Designing a minibinder against a DUF3224 domain-containing protein

How can a small helical protein cover a patch of aromatic and aliphatic side chains while also satisfying the charges and backbone groups around it? Burying nonpolar surface is generally favorable, but a polar group stripped of water needs a new partner. A site formed by strands and loops on a DUF3224 domain-containing protein from Streptomycetaceae poses this problem for a 66-residue minibinder.

Target sequence: MTEQPTAGTFACDNWQEKPAAGEADNGVRTARASSVNIYRGLVEGTGHCEYTLVYRSGGDGVFSGYERITGAVAGRKGSLVLEHRGTFSATTISCALTVVPGSGTDELTGVTGSGGFTASHGEEATAYAFEAEWAAAG

Starting binder sequence: MTEKEKERYARYGIYPLPEEIIAKIDEEAREKLAEKGITAFGIILQFVKEMKKVGAKYKKEYKEKQ

In silico complex, binder last:
Amino acid sequence: MTEQPTAGTFACDNWQEKPAAGEADNGVRTARASSVNIYRGLVEGTGHCEYTLVYRSGGDGVFSGYERITGAVAGRKGSLVLEHRGTFSATTISCALTVVPGSGTDELTGVTGSGGFTASHGEEATAYAFEAEWAAAG
Amino acid sequence: MTEKEKERYARYGIYPLPEEIIAKIDEEAREKLAEKGITAFGIILQFVKEMKKVGAKYKKEYKEKQ
Repeated sequence: MTEQPTAGTFACDNWQEKPAAGEADNGVRTARASSVNIYRGLVEGTGHCEYTLVYRSGGDGVFSGYERITGAVAGRKGSLVLEHRGTFSATTISCALTVVPGSGTDELTGVTGSGGFTASHGEEATAYAFEAEWAAAG
Repeated sequence: MTEKEKERYARYGIYPLPEEIIAKIDEEAREKLAEKGITAFGIILQFVKEMKKVGAKYKKEYKEKQ
């Protein structure tokens, strides 16, 4: 229903992945991963991301995690934490992003917001959508 | 090789290398990711970077043989 415009791009670096729960009889397994995301655009800075991944037997799955971004959002300097929640196939990651309430520091104090991204196999960087809001009163 | 594939490989810095060299680059990139324990999710995020890295190596070697 609601589309959010592209706000910038990020590149994922330093991806590390480890098995977590072993493979069940139905082929489902879990993993933990971490990465460093380099942001350009509305967000400028570096994100440290940690995920839990659920791989189904067909190689698709779901994931969630958190990313602390340090840098600037719309020119406001500080840090914030994004919740990541999504799904993936062999070729595509689809992710919703939500600011964790209360996570903003410095000029990002009081920030809220949401966005998302789709990462596709064979693409160099990932375009993301993001809208930030601050409390009107206060 | 399709026109979309040529454009993609050019963005990786490895077109117009011969198809057999590009195939070796692809194979080695996937092997490097597997050695790191990176699977389906992480491959989506890391594949292009690895292709460029391995591709630079083969591009240098190919040029030296000419």

Every structure and every effect on binding described here comes from computation, not measurement. The binder meets the target mainly through its third helix and the loop leading into it. Each trial mutates the best design so far, called the incumbent, and is compared with it.

Trial 1. Could F41Y/Q46K boost the binder's affinity for the target? Result: No, predicted binding falls sharply. In the incumbent, F41 on helix 3 sits among target W15, Y51, L53, Y55, F63, F88 and I93, while binder Q46 hydrogen-bonds to the backbone of target C12 and rests against target W15. The mutant cannot be placed reliably on the target. A hydroxyl in a largely nonpolar pocket and a charge replacing an amide could each be costly, but their effects cannot be separated here. The starting design stays.

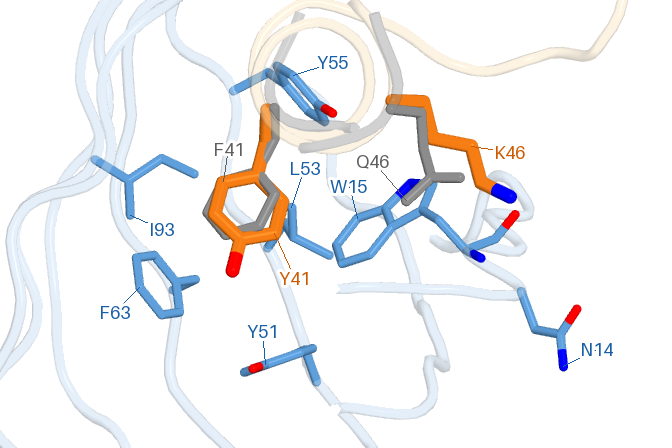
F41Y/Q46K near target N14, W15, Y51, L53, Y55, F63 and I93, with old side chains gray, new ones orange and target residues blue. Here and below, any dashes link polar atoms that lie close in one sampled model; the text goes by what most predictions agree on, which may be fewer bonds.

Trial 2. Is there reason to worry about binding with T39I? Result: Yes, binding is predicted to worsen. Binder T39, in the loop before helix 3, hydrogen-bonds to target E17, R29 and Y55. Isoleucine keeps the branched shape but lacks the hydroxyl, and it finds no lasting contact. Binder A40 now leans on target Y55, which apparently does not repay the loss. The mutation is dropped.

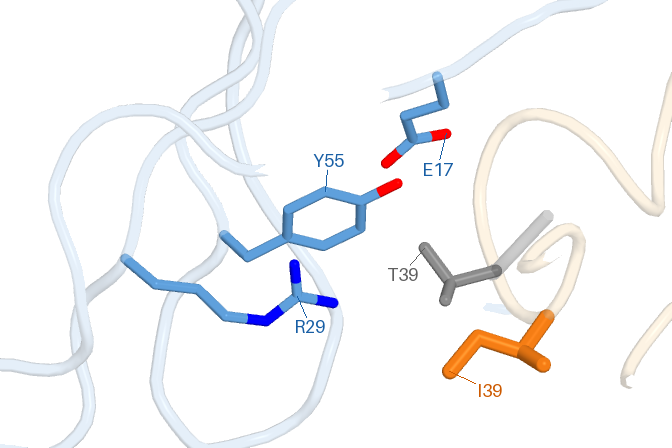
T39I with target E17, R29 and Y55.

Trial 3. Before V48I goes on the order sheet, does it help or hurt binding? Result: Predicted binding suffers. Binder V48 on helix 3 lies against the target loop at G122, E123 and E124, and isoleucine touches the same residues. The contacts alone do not explain the loss, though extra nonpolar bulk may fit poorly beside this acidic loop. Valine stays.

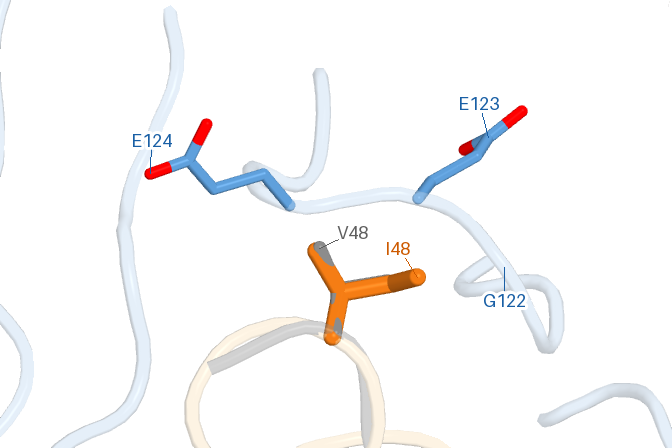
V48I with target G122, E123 and E124.

Trial 4. What is the expected binding outcome of R8L/L45Q? Result: Greatly diminished binding is expected. Binder R8 on helix 1 only grazes target G122, whereas L45 on helix 3 nestles against target C12, W15 and I93. No dependable bound arrangement emerges for the mutant. Putting a polar amide against that nonpolar patch is the likelier cause, although neither mutation is tested alone. Both are discarded.

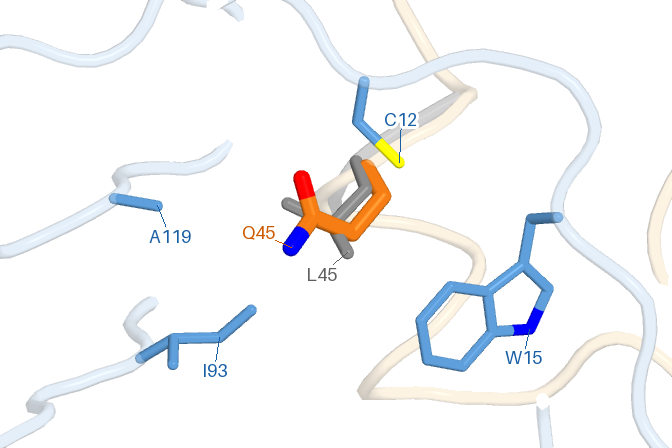
L45Q with target C12, W15, I93 and A119.

Trial 5. Would F47Y make the binder better? Result: Probably, yes; predicted binding improves. The ring at binder position 47, on helix 3, lies against target H121 both before and after. Tyrosine preserves the aromatic contact and adds a hydroxyl that may suit the polar surroundings of a loop histidine. No new hydrogen bond appears, so the reason remains uncertain. F47Y joins the incumbent.

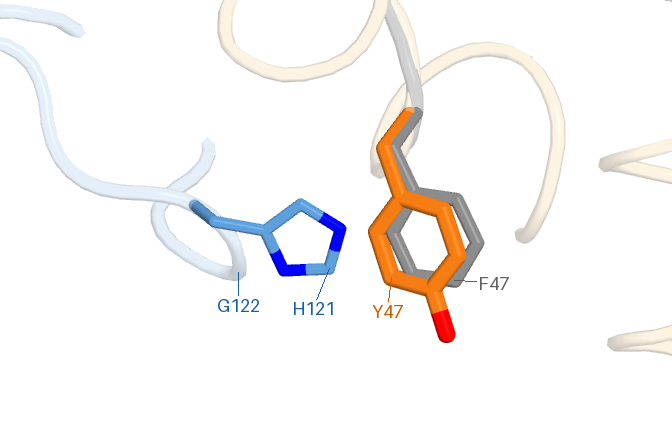
F47Y with target H121 and G122.

Trial 6. Could F41V give the binder a tighter hold on the target? Result: No, the modelled hold is looser. Valine still reaches target W15, L53, F88 and I93, but it loses Y51, Y55 and F63, along with the hydrogen bond from its own backbone to target Y55. Binder A40 gains contact with target F88, and binder Q46 with target D13. Even so, the small side chain probably leaves the pocket underfilled. F41 is retained.

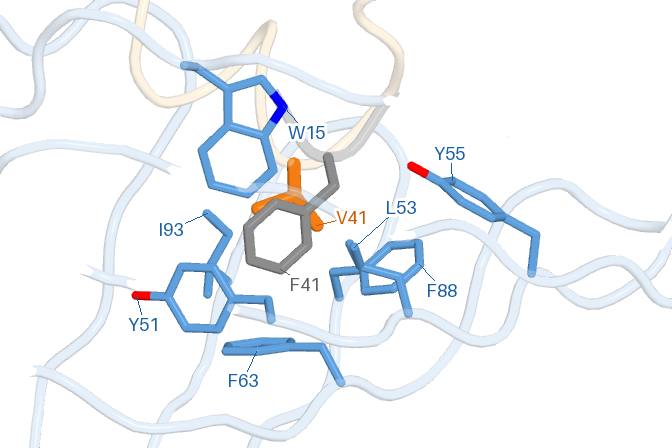
F41V with target W15, Y51, L53, Y55, F63, F88 and I93.

Trial 7. Could Y47N boost affinity for the target? Result: No, it is predicted to reduce binding severely. Asparagine still touches target H121 and even forms a hydrogen bond with it. Since both phenylalanine and tyrosine fare better here, a broad ring against the histidine seems to be worth more than that bond, which must compete with water. The incumbent keeps Y47.

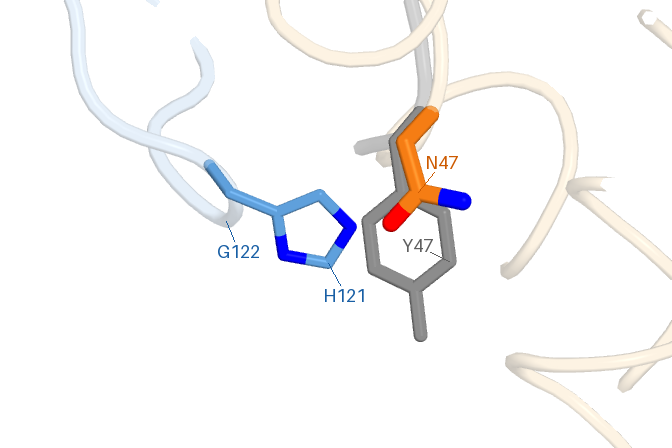
Y47N with target H121 and G122.

Trial 8. Is T39I a concern for binding now that the binder carries Y47? Result: Yes, computed binding worsens again. In this incumbent, T39 hydrogen-bonds to target E17, R29 and Y55, and its backbone also bonds to E17. Isoleucine merely brushes target R29. The same loss on two backgrounds suggests that this polar cluster needs a hydrogen-bonding partner. T39 stays.

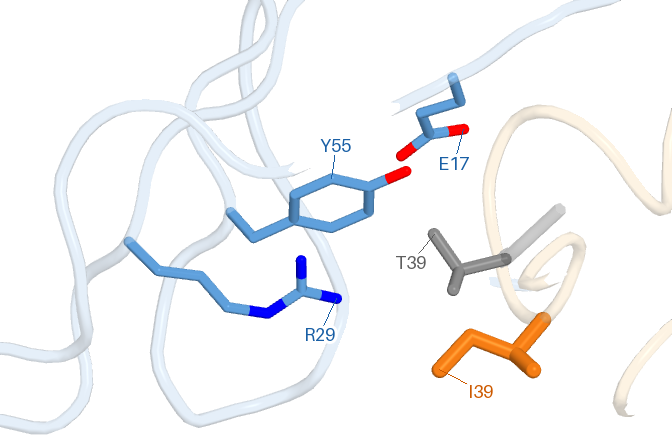
T39I beside target E17, R29 and Y55.

Trial 9. Before A40S is ordered, does it cost any binding? Result: No, it is predicted to help. Binder A40, at the start of helix 3, makes only glancing contact with target Y55 and G59. Serine adds a hydroxyl with little extra bulk and hydrogen-bonds to the backbone of target G59. The gain plausibly comes from satisfying a backbone group already within reach. A40S is carried forward alongside F47Y.

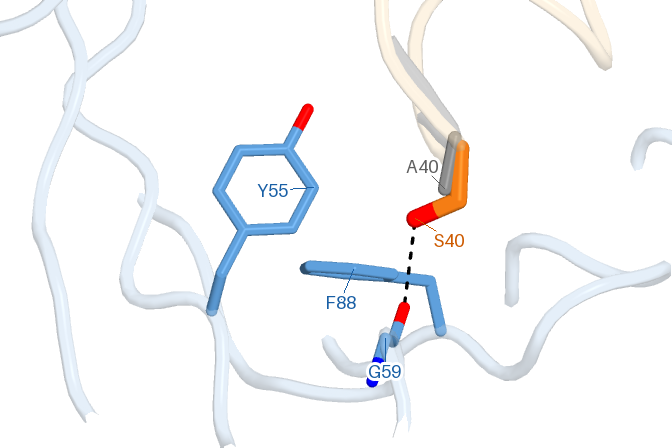
A40S with target Y55, G59 and F88.

Trial 10. What is the expected outcome of F41Y on its own? Result: Diminished binding is expected. Tyrosine keeps most of the phenylalanine's neighbors but loses target Y51. Its hydroxyl may shift the ring or be buried without a partner. This suggests that F41Y contributes to the loss in trial 1, although the changed background leaves the share of Q46K unsettled. The incumbent stands.

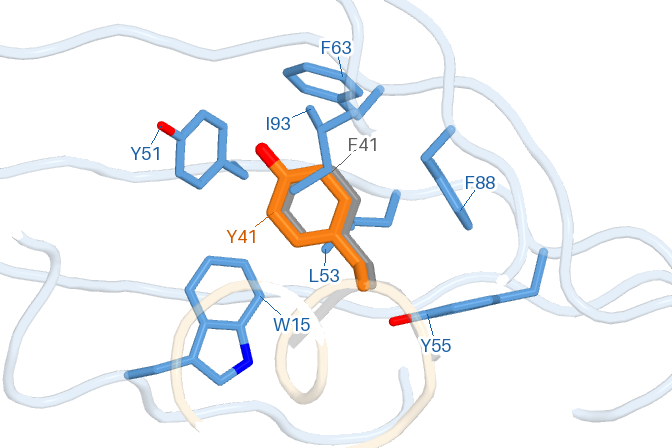
F41Y with target W15, Y51, L53, Y55, F63, F88 and I93.

Trial 11. Would I44V make the binder better? Result: Probably not; predicted binding is far worse. Binder I44 on helix 3 spans target A90 through I93 and A119 through H121. Valine, just one carbon smaller, loses target A90, T92 and H121. Binder S40 picks up contact with A90, but the backbone of binder T39 loses its hydrogen bond to target E17. The full reach of isoleucine appears to matter for seating the helix, and I44 stays.

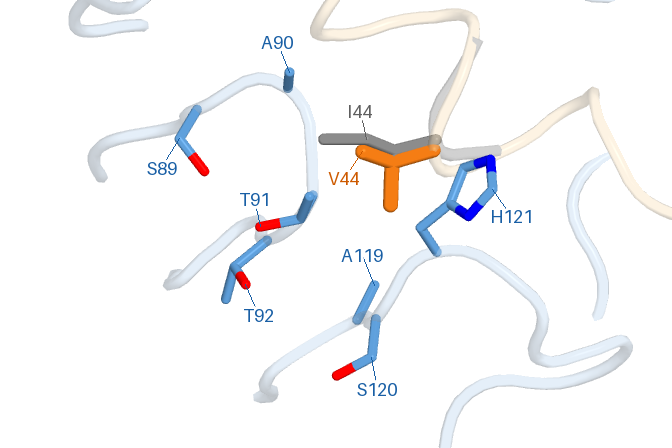
I44V with target S89, A90, T91, T92, A119, S120 and H121.

Trial 12. Could R30M/V48A give the binder a tighter hold? Result: Yes, a tighter hold is predicted. Binder R30 on helix 2 only skims target H121, and methionine makes no persistent contact. At binder position 48, alanine gives up target G122 and E123 but still touches E124, which gains a salt bridge from binder R11 on helix 1. A smaller side chain may let the target loop settle more comfortably, consistent with the loss from V48I, but neither mutation can be credited alone. Both enter the incumbent.

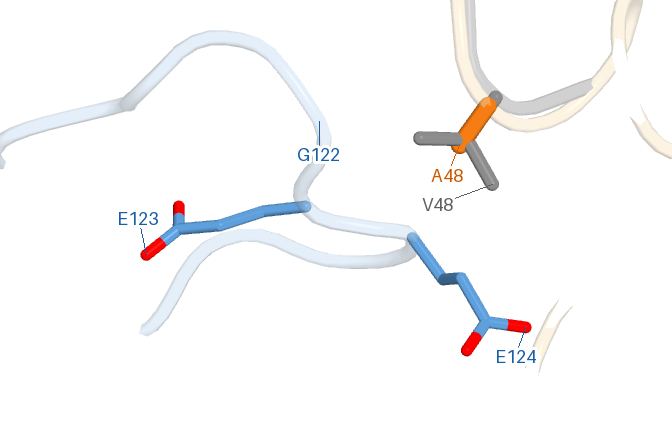
V48A with target G122, E123 and E124.

Trial 13. Could K52Q boost the binder's affinity? Result: No, computed binding stays about level. Binder K52 on helix 3 forms a salt bridge with target E124, which the neutral glutamine scarcely reaches. Binder R11 and Y12 settle against E124 and may compensate. Salt bridges open to water also often contribute little net energy. With no clear gain, K52 is kept.

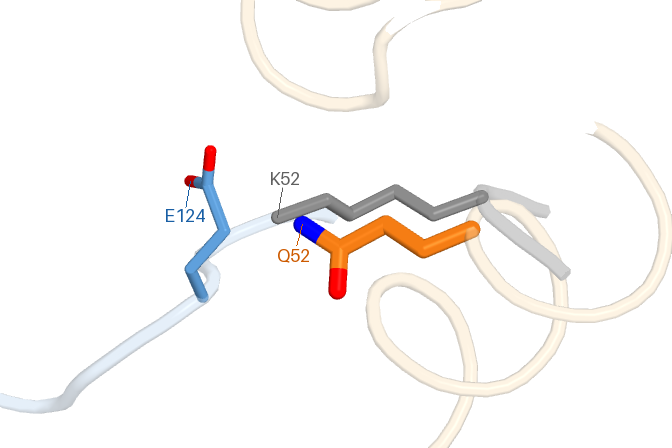
K52Q with target E124.

Trial 14. Is there reason to worry about binding with F41P? Result: Yes, binding is predicted to weaken. Proline touches target W15, L53, Y55, F88 and I93 but misses Y51 and F63. Binder T39 loses its backbone hydrogen bond to target E17 and its bond to target R29, and binder S40 loses its bond to target G59. Although binder Q46 gains contact with target D13, proline seems both to underfill the pocket and to disturb its polar neighbors. F41 remains.

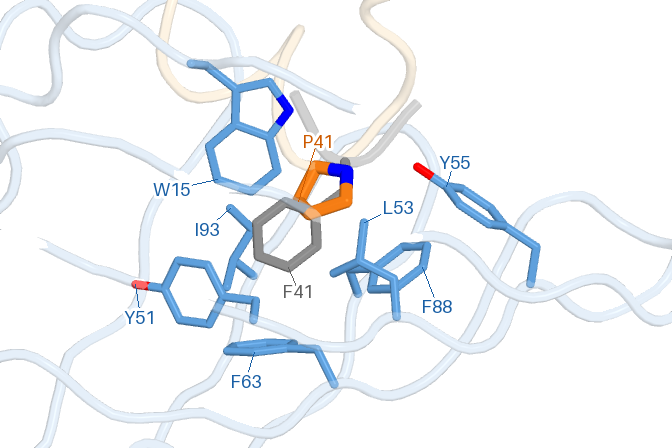
F41P with target W15, Y51, L53, Y55, F63, F88 and I93.

Trial 15. Before G42F goes on the order sheet, does it help or hurt binding? Result: Predicted binding suffers badly. Binder G42 on helix 3 sits just within reach of target W15, E17 and Y55. With phenylalanine there, no trustworthy model of the complex results. The light contact of glycine may mark a gap too narrow for a ring, which would push the helix away. Glycine stays.

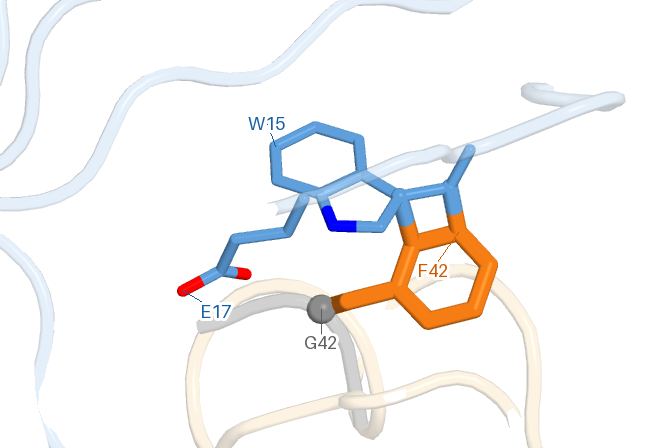
G42F with target W15 and E17.

Trial 16. What is the expected binding outcome of R11N? Result: Binding is expected to be essentially unchanged. Binder R11 forms a salt bridge with target E124, whereas the shorter, neutral asparagine hardly meets it. Binder K52 is still available to pair with that glutamate, so, as in trial 13, one positive partner may be enough. R11 is kept.

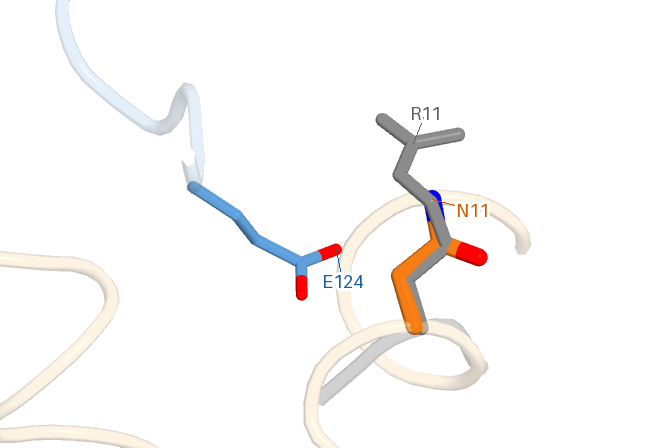
R11N with target E124.

The best design overall is the incumbent established in trial 12, which carries R30M/A40S/F47Y/V48A. Its predicted binding is far better than that of the start, and its interface is modelled with confidence.

Final binder sequence: MTEKEKERYARYGIYPLPEEIIAKIDEEAMEKLAEKGITSFGIILQYAKEMKKVGAKYKKEYKEKQ

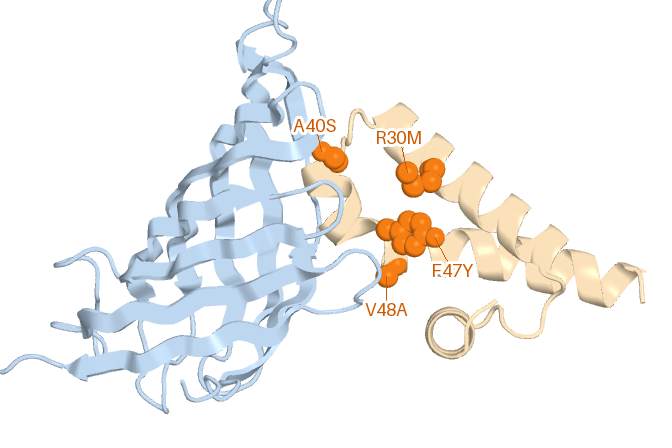
The whole final complex, with the target pale blue, the binder pale orange and the side chains that differ from the start as orange spheres.

What does this target want from a binder? The predictions favor a helix with a closely fitted nonpolar face. At binder position 41, phenylalanine suits the pocket around target W15, Y51 and F63 better than tyrosine, valine or proline. Position 44 favors isoleucine over the shorter valine, and position 47 favors an aromatic ring against target H121, with tyrosine the best of those tried. Leucine at binder position 45 covers target C12, W15 and I93, while glutamine at 46 bonds to the target backbone, though the evidence for each comes only from paired mutations.

Beside that face, the predictions favor small hydroxyl-bearing residues: binder T39 for target E17, R29 and Y55, and binder S40 for the backbone of target G59. They also favor little bulk where the helix passes close to the target, with glycine at binder position 42 and, less certainly, alanine at 48. Binder R11 and K52 both pair with target E124, and either can be replaced with little predicted effect, but losing both is untested. The changes to avoid are shrinking the nonpolar anchors, adding polarity within the pocket, removing the hydroxyl at binder position 39, trading the ring at 47 for a small amide, and crowding positions 42 and 48.